# Reshaping a nanobody against a PIN domain protein

The target, a PIN domain-containing protein from Actinomycetota: MKPARRRVVLDTNVYISAYGLGGKPAALMRAAILSEYTLITSPAILTEVADKLYEVLGFDDEHVRDVIRQIARVAEVVRPTDRVHILADDADNRVLECAVAGEADLIVSGDKHLLDLGAYESVRVARVAELLGEMRL

The starting nanobody: QVQLQESGGGLVQPGGSLRLSCAASGDISSFYFLGWYRQSPGKQRELVATISRRGRRYHVYSVKGRFTISRENAKNAWYLQMNSLKPEDTGVYYCHAWLGISSTSWGQGTQVTVSS

Here is the predicted structure of the unmutated complex.
Amino acid sequence: MKPARRRVVLDTNVYISAYGLGGKPAALMRAAILSEYTLITSPAILTEVADKLYEVLGFDDEHVRDVIRQIARVAEVVRPTDRVHILADDADNRVLECAVAGEADLIVSGDKHLLDLGAYESVRVARVAELLGEMRL
Amino acid sequence: QVQLQESGGGLVQPGGSLRLSCAASGDISSFYFLGWYRQSPGKQRELVATISRRGRRYHVYSVKGRFTISRENAKNAWYLQMNSLKPEDTGVYYCHAWLGISSTSWGQGTQVTVSS
């Protein structure tokens, strides 16, 4: 019996940690490339990732473009039509609406506000290490 | 795998200067970014400065104008010139090299202490 692949949305800061520090966030990105889970994202999340790669990590425009192209090639890109307004941080709301529109099983984040929410509709919030452990990675 | 070793840390008075060096065991010319991070007691490791393959330098706001990152590809090394040091700059400084999502390296760290 073949297990269903998890459908996962990553919070922007998980991407930034993966590309800036490596470690477990980088392992999670490698797992997406290897199709160990289905990565879900949206134009809003990709825009925020691009901005932070440039502003926070100092990537130049060419490098930012290459990273975003890689993510978009691997991920299923969804375009939410319903806005979510349940958190004070609009970036977190963009993650929630992406997860709903993409029928995600979970959101992976280290953000306190998302983790404290715990779940939204049928979408669970988890830490990077938790997902890696579930995939035995 | 490229091994990285920091040097140049130490104890210095406020207003003083230090120059950190990172020596790599192999060719660094293809790395997308080379960087310096620091970790102060009780805090998470934070970015200080990066220099891209094309030489674009980036410094976080708290050190801009006081610190300067540079690189010497021919020597497989990069540097952090730290001027006008403040007690808040105290911490362990790590050099970092990034080639791709699967190919990053960290040094072991060098202690910088700014104290009167």

Residues are numbered sequentially along each chain, not by an antibody scheme. The site has two main parts. One runs from the target's Ala18 to Ile33 and is largely nonpolar. The other is an exposed loop, Gly58 to Asp60, between a helix ending at Leu57 and another carrying Glu62, His63, Asp66, Val67 and Gln70. Initially, the binder's CDR3 and framework cover the first part, while CDR1 and CDR2 meet the second.

All structures and effects described here come from computational prediction and may not reflect real binding.

## S30N and Y58F

Together, S30N and Y58F likely make the binder tighter than the starting design. In CDR2, Phe58 keeps the tyrosine's packing on the target's Glu55, Val56 and Gly58 but loses its hydrogen bond to the Glu55 backbone, so the hydroxyl seems expendable. Position 30 in CDR1 makes no lasting contact either way. The contacts do not explain the gain, but this variant becomes the running best.

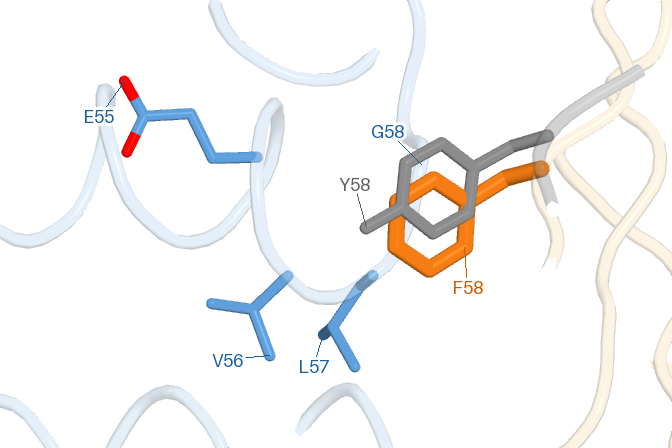
Y58F beside target residues Glu55 to Gly58, with the old side chain gray, the new one orange and the target blue. These views use one predicted model apiece and draw its polar contacts as dashes; only those that persist from model to model count as bonds in the text.

## S102L

Variant S102L behaves in the model as a binder equivalent to the running best. In CDR3, serine only grazes the target's Arg30, whereas leucine lies against Ala18, Tyr19, Ala26, Met29 and Arg30. Meanwhile, the binder's Arg54 loses its salt bridge to the target's Glu62, which may offset the added packing. The change is not kept.

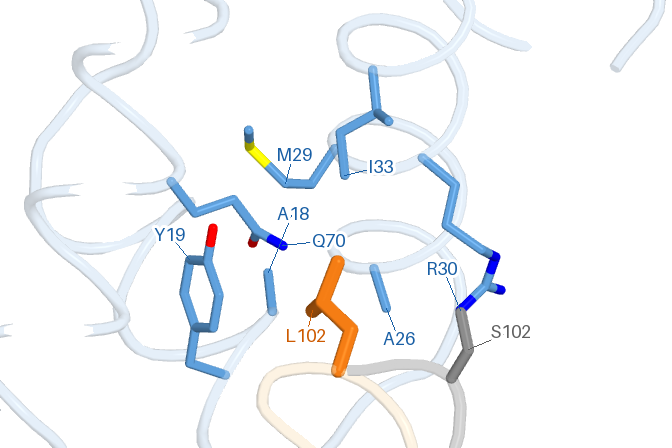
S102L near the target's Tyr19, Met29 and Arg30, with the old binder laid onto the new pose.

## R56Y and F58Y

With R56Y and F58Y, predicted affinity falls far below that of the running best, and no reliable pose emerges. Arg56 in CDR2 had rested on the target's Tyr54, Gly58 and Asp60 and hydrogen-bonded to the Gly58 backbone. Since the starting design accommodates Tyr58, losing the arginine is the likelier cause.

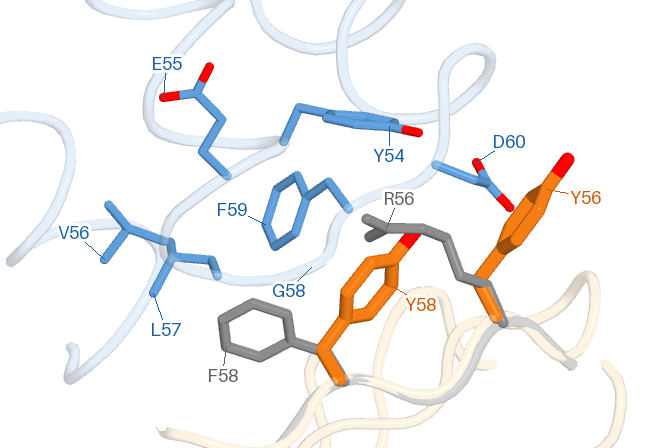
R56Y and F58Y laid onto the earlier design's pose, beside target residues Tyr54 to Asp60.

## S102L and T104Q

S102L with T104Q likely makes the binder neither tighter nor looser than the running best. Leu102 again covers the target's nonpolar patch. Nearby in CDR3, Gln104 reaches the target's backbone at Ala18 and Gly22, where threonine had no steady partner. CDR2 gives up some packing, however, and neither change is kept.

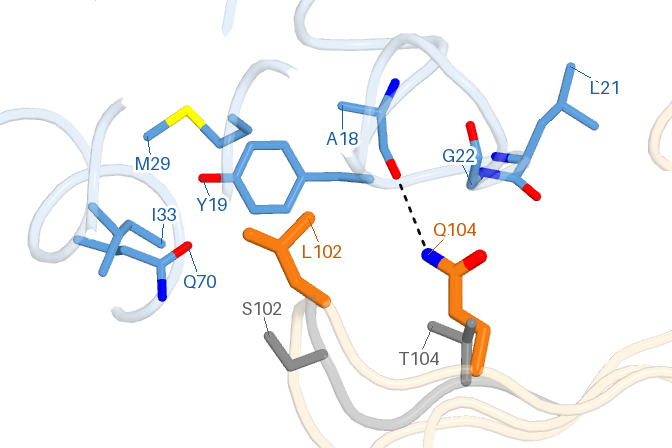
S102L and T104Q near the target's Ala18, Tyr19, Gly22 and Met29.

## F33V, R53K and R54K

Variant F33V, R53K and R54K is modelled as equivalent to the running best. Val33 in CDR1 touches the target's Phe59, as the larger ring did. In CDR2, both arginines' salt bridges to the target's Glu62 vanish, and the lysines only brush the surface. Those bridges appear dispensable here, although the variant is set aside.

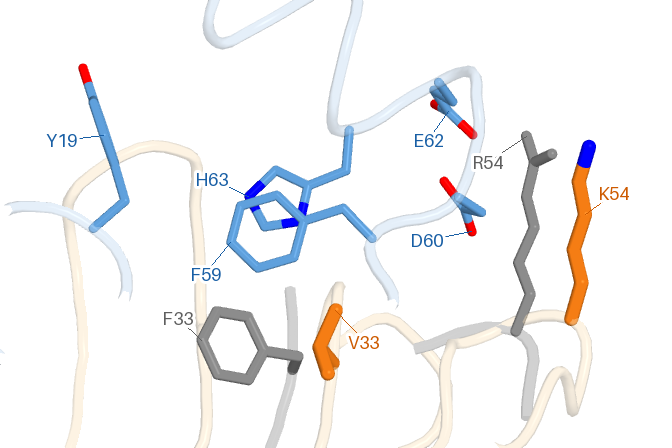
F33V and R54K near the target's Phe59, Asp60 and Glu62.

## Y32S

Y32S lowers predicted affinity relative to the running best. Tyr32 in CDR1 packs against the target's His63 and hydrogen-bonds to both His63 and Asp66. Serine keeps only the packing, probably because it is too short to bring its hydroxyl to the aspartate. Tyrosine stays.

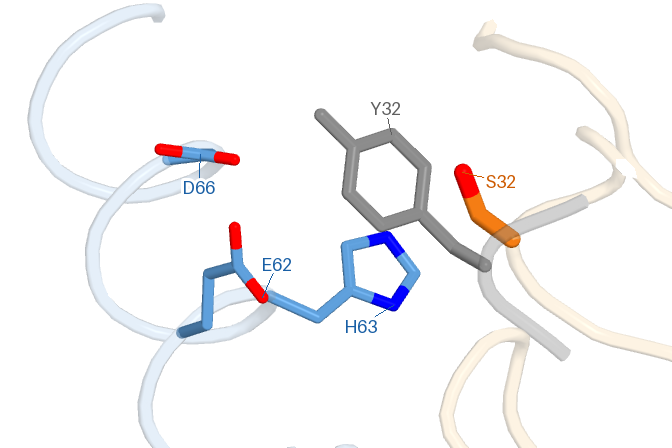
Y32S beside the target's Glu62, His63 and Asp66.

## F33V, W98R and T104Q

F33V, W98R and T104Q together likely make the binder far tighter than the running best. In CDR3, Trp98 had packed on the target's Tyr19 and hydrogen-bonded to its backbone. Arg98 does both, adds a bond to the Gly20 backbone and touches His63. Its guanidinium group, with several hydrogen donors, suits the carbonyls exposed at a helix end.

The binder's Val33 stays on the target's Phe59, Gln104 makes only glancing contact, and framework Arg45 now meets the target's Leu21. F33V and T104Q each appeared earlier in neutral variants, which points toward Arg98 without isolating it. All three enter the running best.

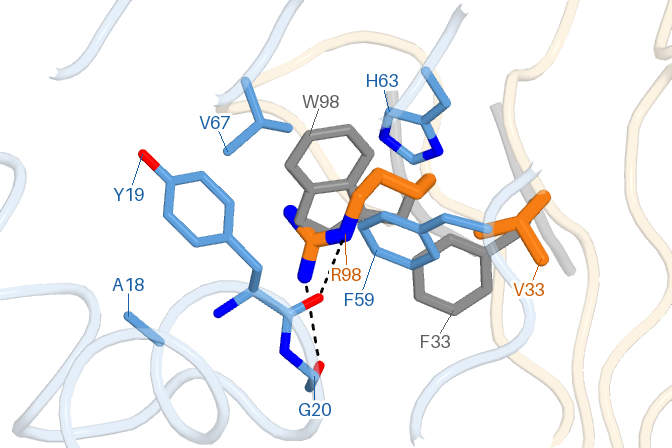
W98R and F33V among the target's Tyr19, Gly20, Phe59 and His63.

## T50Y

Variant T50Y is predicted to be severely compromised, with no dependable pose. Thr50 in CDR2 sits close enough to hydrogen-bond to the backbone of the target's Leu57, and there is probably no room for an aromatic ring.

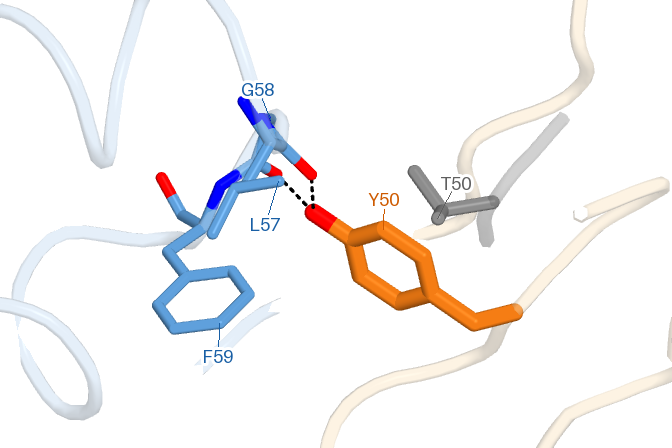
T50Y beside the target's Leu57, Gly58 and Phe59.

## Y32F and T50N

With Y32F and T50N, computed affinity drops far below that of the running best, and the model cannot place the binder confidently. Phenylalanine lacks the hydroxyl that Tyr32 offers the target's Asp66, while asparagine alters the shape of the side chain facing the target's Leu57. Either could be responsible.

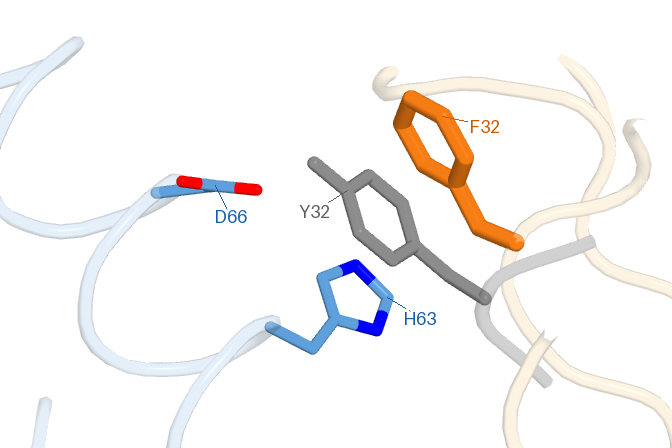
Y32F beside the target's His63 and Asp66.

## R53D and R56N

R53D with R56N likely makes the binder far looser than the running best, again without a trustworthy pose. Asp53 replaces a salt bridge to the target's Glu62 with a like charge. Asn56 is probably too short to copy arginine's bonds to the target's backbone at Tyr54, Gly58 and Phe59. The two effects cannot be separated.

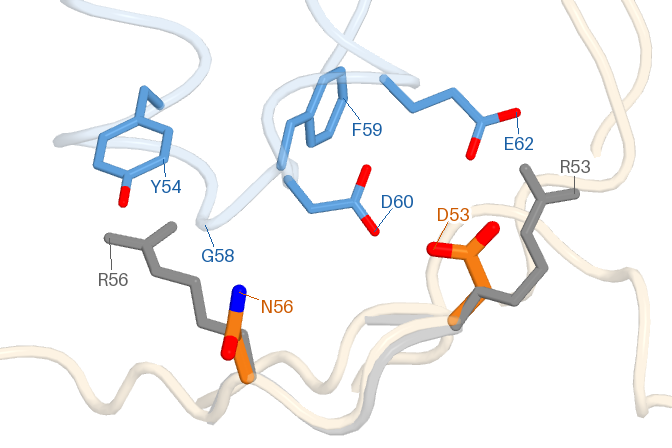
R56N and R53D laid onto the earlier design's pose, near the target's Tyr54, Gly58, Phe59 and Glu62.

## R98L and I101V

Variant R98L and I101V behaves in the model as a badly compromised binder. Leu98 packs on the target's Phe59 and His63, but its side chain cannot hydrogen-bond, and the links to the Tyr19 and Gly20 backbone disappear. In CDR3, Val101 retains isoleucine's contacts with the target's Asp66, Val67 and Gln70, making position 98 the stronger suspect.

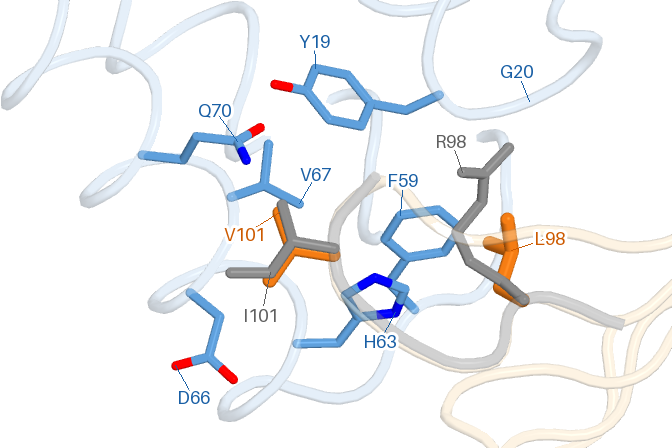
I101V and R98L near the target's Tyr19, Gly20, Phe59, Val67 and Gln70.

## S102L in the Arg98 background

S102L raises predicted affinity relative to the running best and is carried forward. The binder trades serine's hydrogen bond to the target's Gln70 for leucine's packing on Tyr19 and Met29, and Arg54 regains its salt bridge to the target's Glu62.

Why was the same change neutral earlier? The binder's Ile101 originally covered this nonpolar patch but has since shifted toward the target's Val67. Leucine may now fill a vacancy where before it competed with a neighbor.

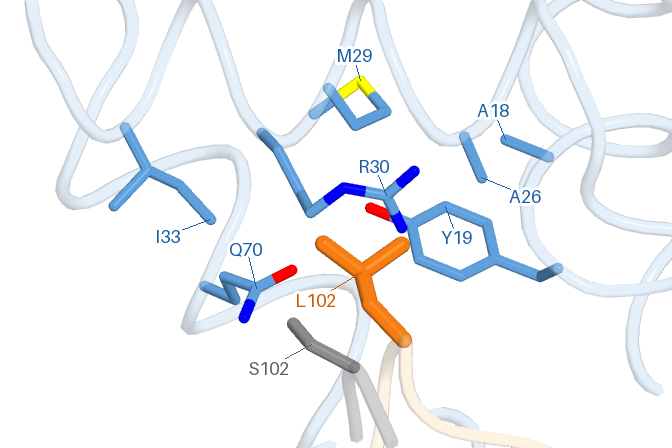
S102L beside the target's Tyr19, Met29 and Gln70.

## V33T and R98Y

V33T with R98Y likely makes the binder far looser than the running best. Thr33 keeps its contact with the target's Phe59 and gains a hydrogen bond to His63. Tyr98 packs on the target's Tyr19, Phe59 and His63 and bonds to the Tyr19 backbone, but misses Gly20, as tryptophan did. Extra aromatic packing seems a poor substitute for that bond, though Thr33 may share the blame.

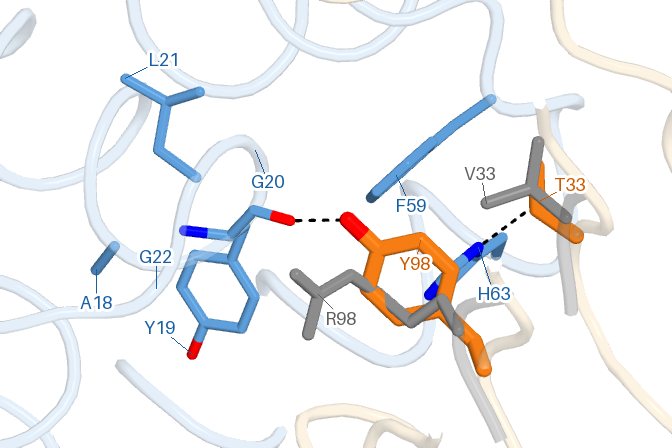
R98Y and V33T near the target's Tyr19, Gly20, Phe59 and His63.

## T50P

Variant T50P is modelled as equivalent to the running best and is not adopted. Proline gives up the hydrogen bond to the target's Leu57 backbone and instead nestles against Leu57 and Gly58. Compact shape therefore seems to matter more here than the hydroxyl.

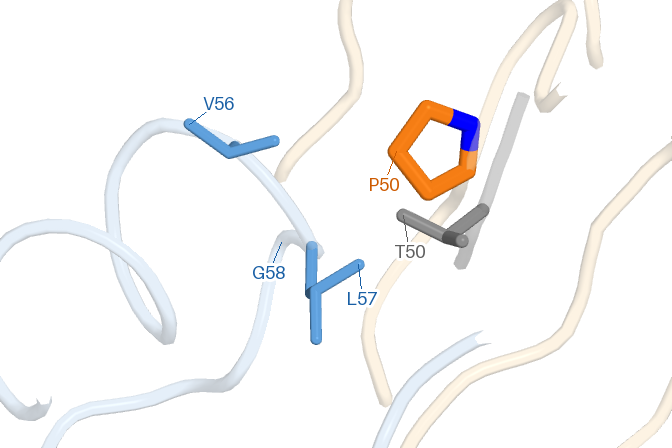
T50P beside the target's Val56, Leu57 and Gly58.

## L102I

With L102I, predicted affinity decreases relative to the running best. Isoleucine keeps the contact with the target's Tyr19 but touches Arg30 instead of Met29, and the binder's Ile101 loses Tyr19. Branching closer to the backbone probably fits this patch less well, so leucine stays.

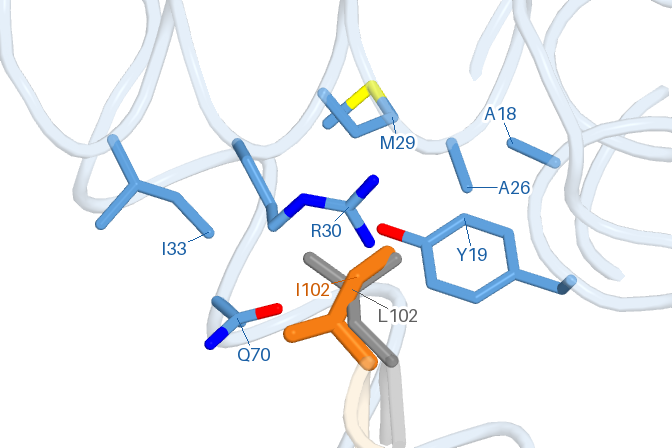
L102I beside the target's Tyr19, Met29 and Arg30.

## V33R and R98L

V33R with R98L likely makes the binder far looser than the running best. Leu98 again abandons the target's Tyr19 and Gly20 backbone for Phe59 and His63. Arg33 bonds to the backbone of the target's Leu57, while the binder's Thr50 loses that same partner. An arginine here apparently cannot stand in for one at 98, and may disturb CDR2.

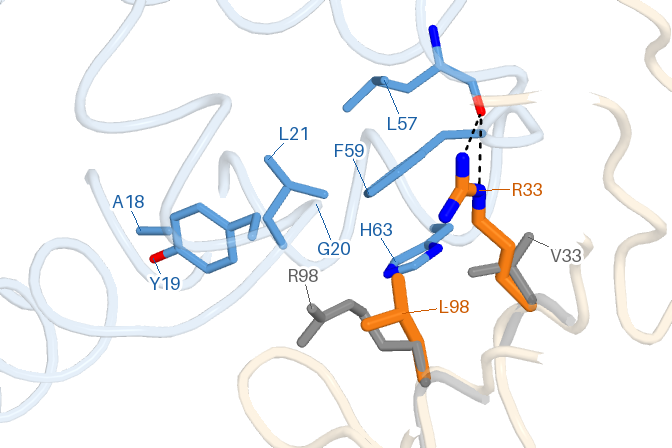
R98L and V33R near the target's Tyr19, Gly20, Leu57 and Phe59.

## Y32N, S52Y and R53N

Variant Y32N, S52Y and R53N is predicted to be a severely compromised binder. In CDR2, serine had touched the target's Asp60, and Tyr52 extends this to Phe59 and His63. Yet neither asparagine holds a steady contact, and both salt bridges to the target's Glu62 are gone. Losing Tyr32 plausibly contributes, given the Y32S result, but the bulkier Tyr52 may too.

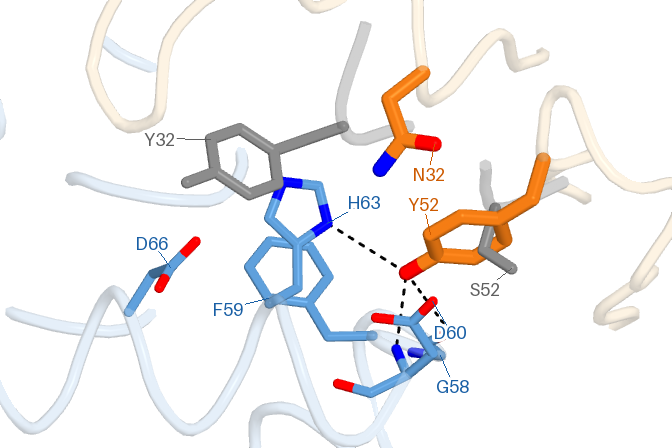
S52Y and Y32N near the target's Phe59, Asp60, His63 and Asp66.

## T50K and I101V

With T50K and I101V, computed affinity falls far below that of the running best. Lys50 bonds to the target's backbone at Leu57 and Gly58, while Val101 keeps Asp66, Val67 and Gln70 but loses Tyr19. The framework's Tyr37 and Arg45 both part from the target's Leu21. The long lysine may wedge the proteins apart, although valine's share is unknown.

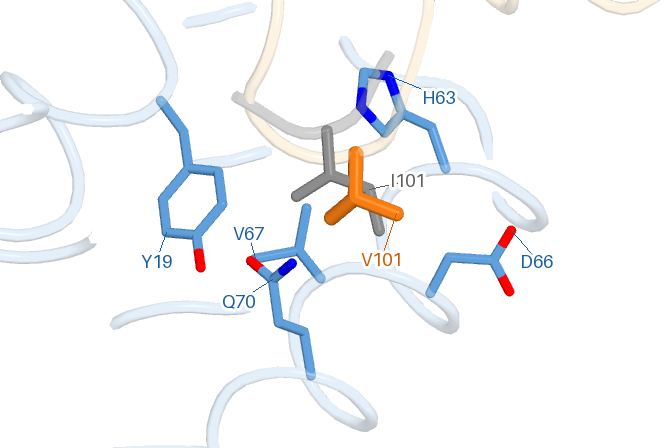
I101V near the target's Tyr19, Asp66, Val67 and Gln70.

## What the target wants from a binder

The best design overall carries S30N, F33V, Y58F, W98R, S102L and T104Q: QVQLQESGGGLVQPGGSLRLSCAASGDISNFYVLGWYRQSPGKQRELVATISRRGRRFHVYSVKGRFTISRENAKNAWYLQMNSLKPEDTGVYYCHARLGILSQSWGQGTQVTVSS

Its interface is modelled with confidence, and it is predicted to bind far better than the starting nanobody.

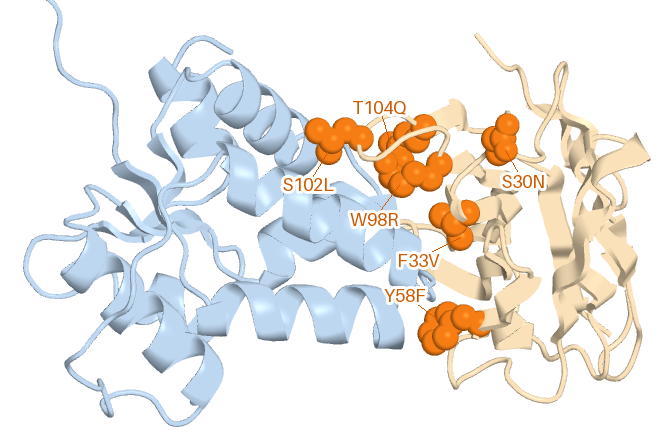
The final complex, with the target pale blue, the binder pale orange and side chains that differ from the start as orange spheres.

The predictions favor long hydrogen-bond donors facing the target's exposed backbone: Arg98 for Tyr19 and Gly20, and Arg56 for Tyr54, Gly58 and Phe59. Every variant that removes either arginine fares far worse, though always alongside another change.

Around these anchors, the model prefers Tyr32 reaching the target's His63 and Asp66, and Leu102, rather than isoleucine or serine, on Tyr19 and Met29 once Ile101 lies toward Val67. Position 50 suits a compact residue such as threonine or proline. Val33 suffices against the target's Phe59, Phe58 needs no hydroxyl, and the framework covers the target's Leu21. Positions 53 and 54 face acidic residues and accept arginine or lysine.

The changes to avoid are bulk at 50, shortening at 32, probably negative charge at 53, and any trade of the two arginines' backbone hydrogen bonds for extra packing.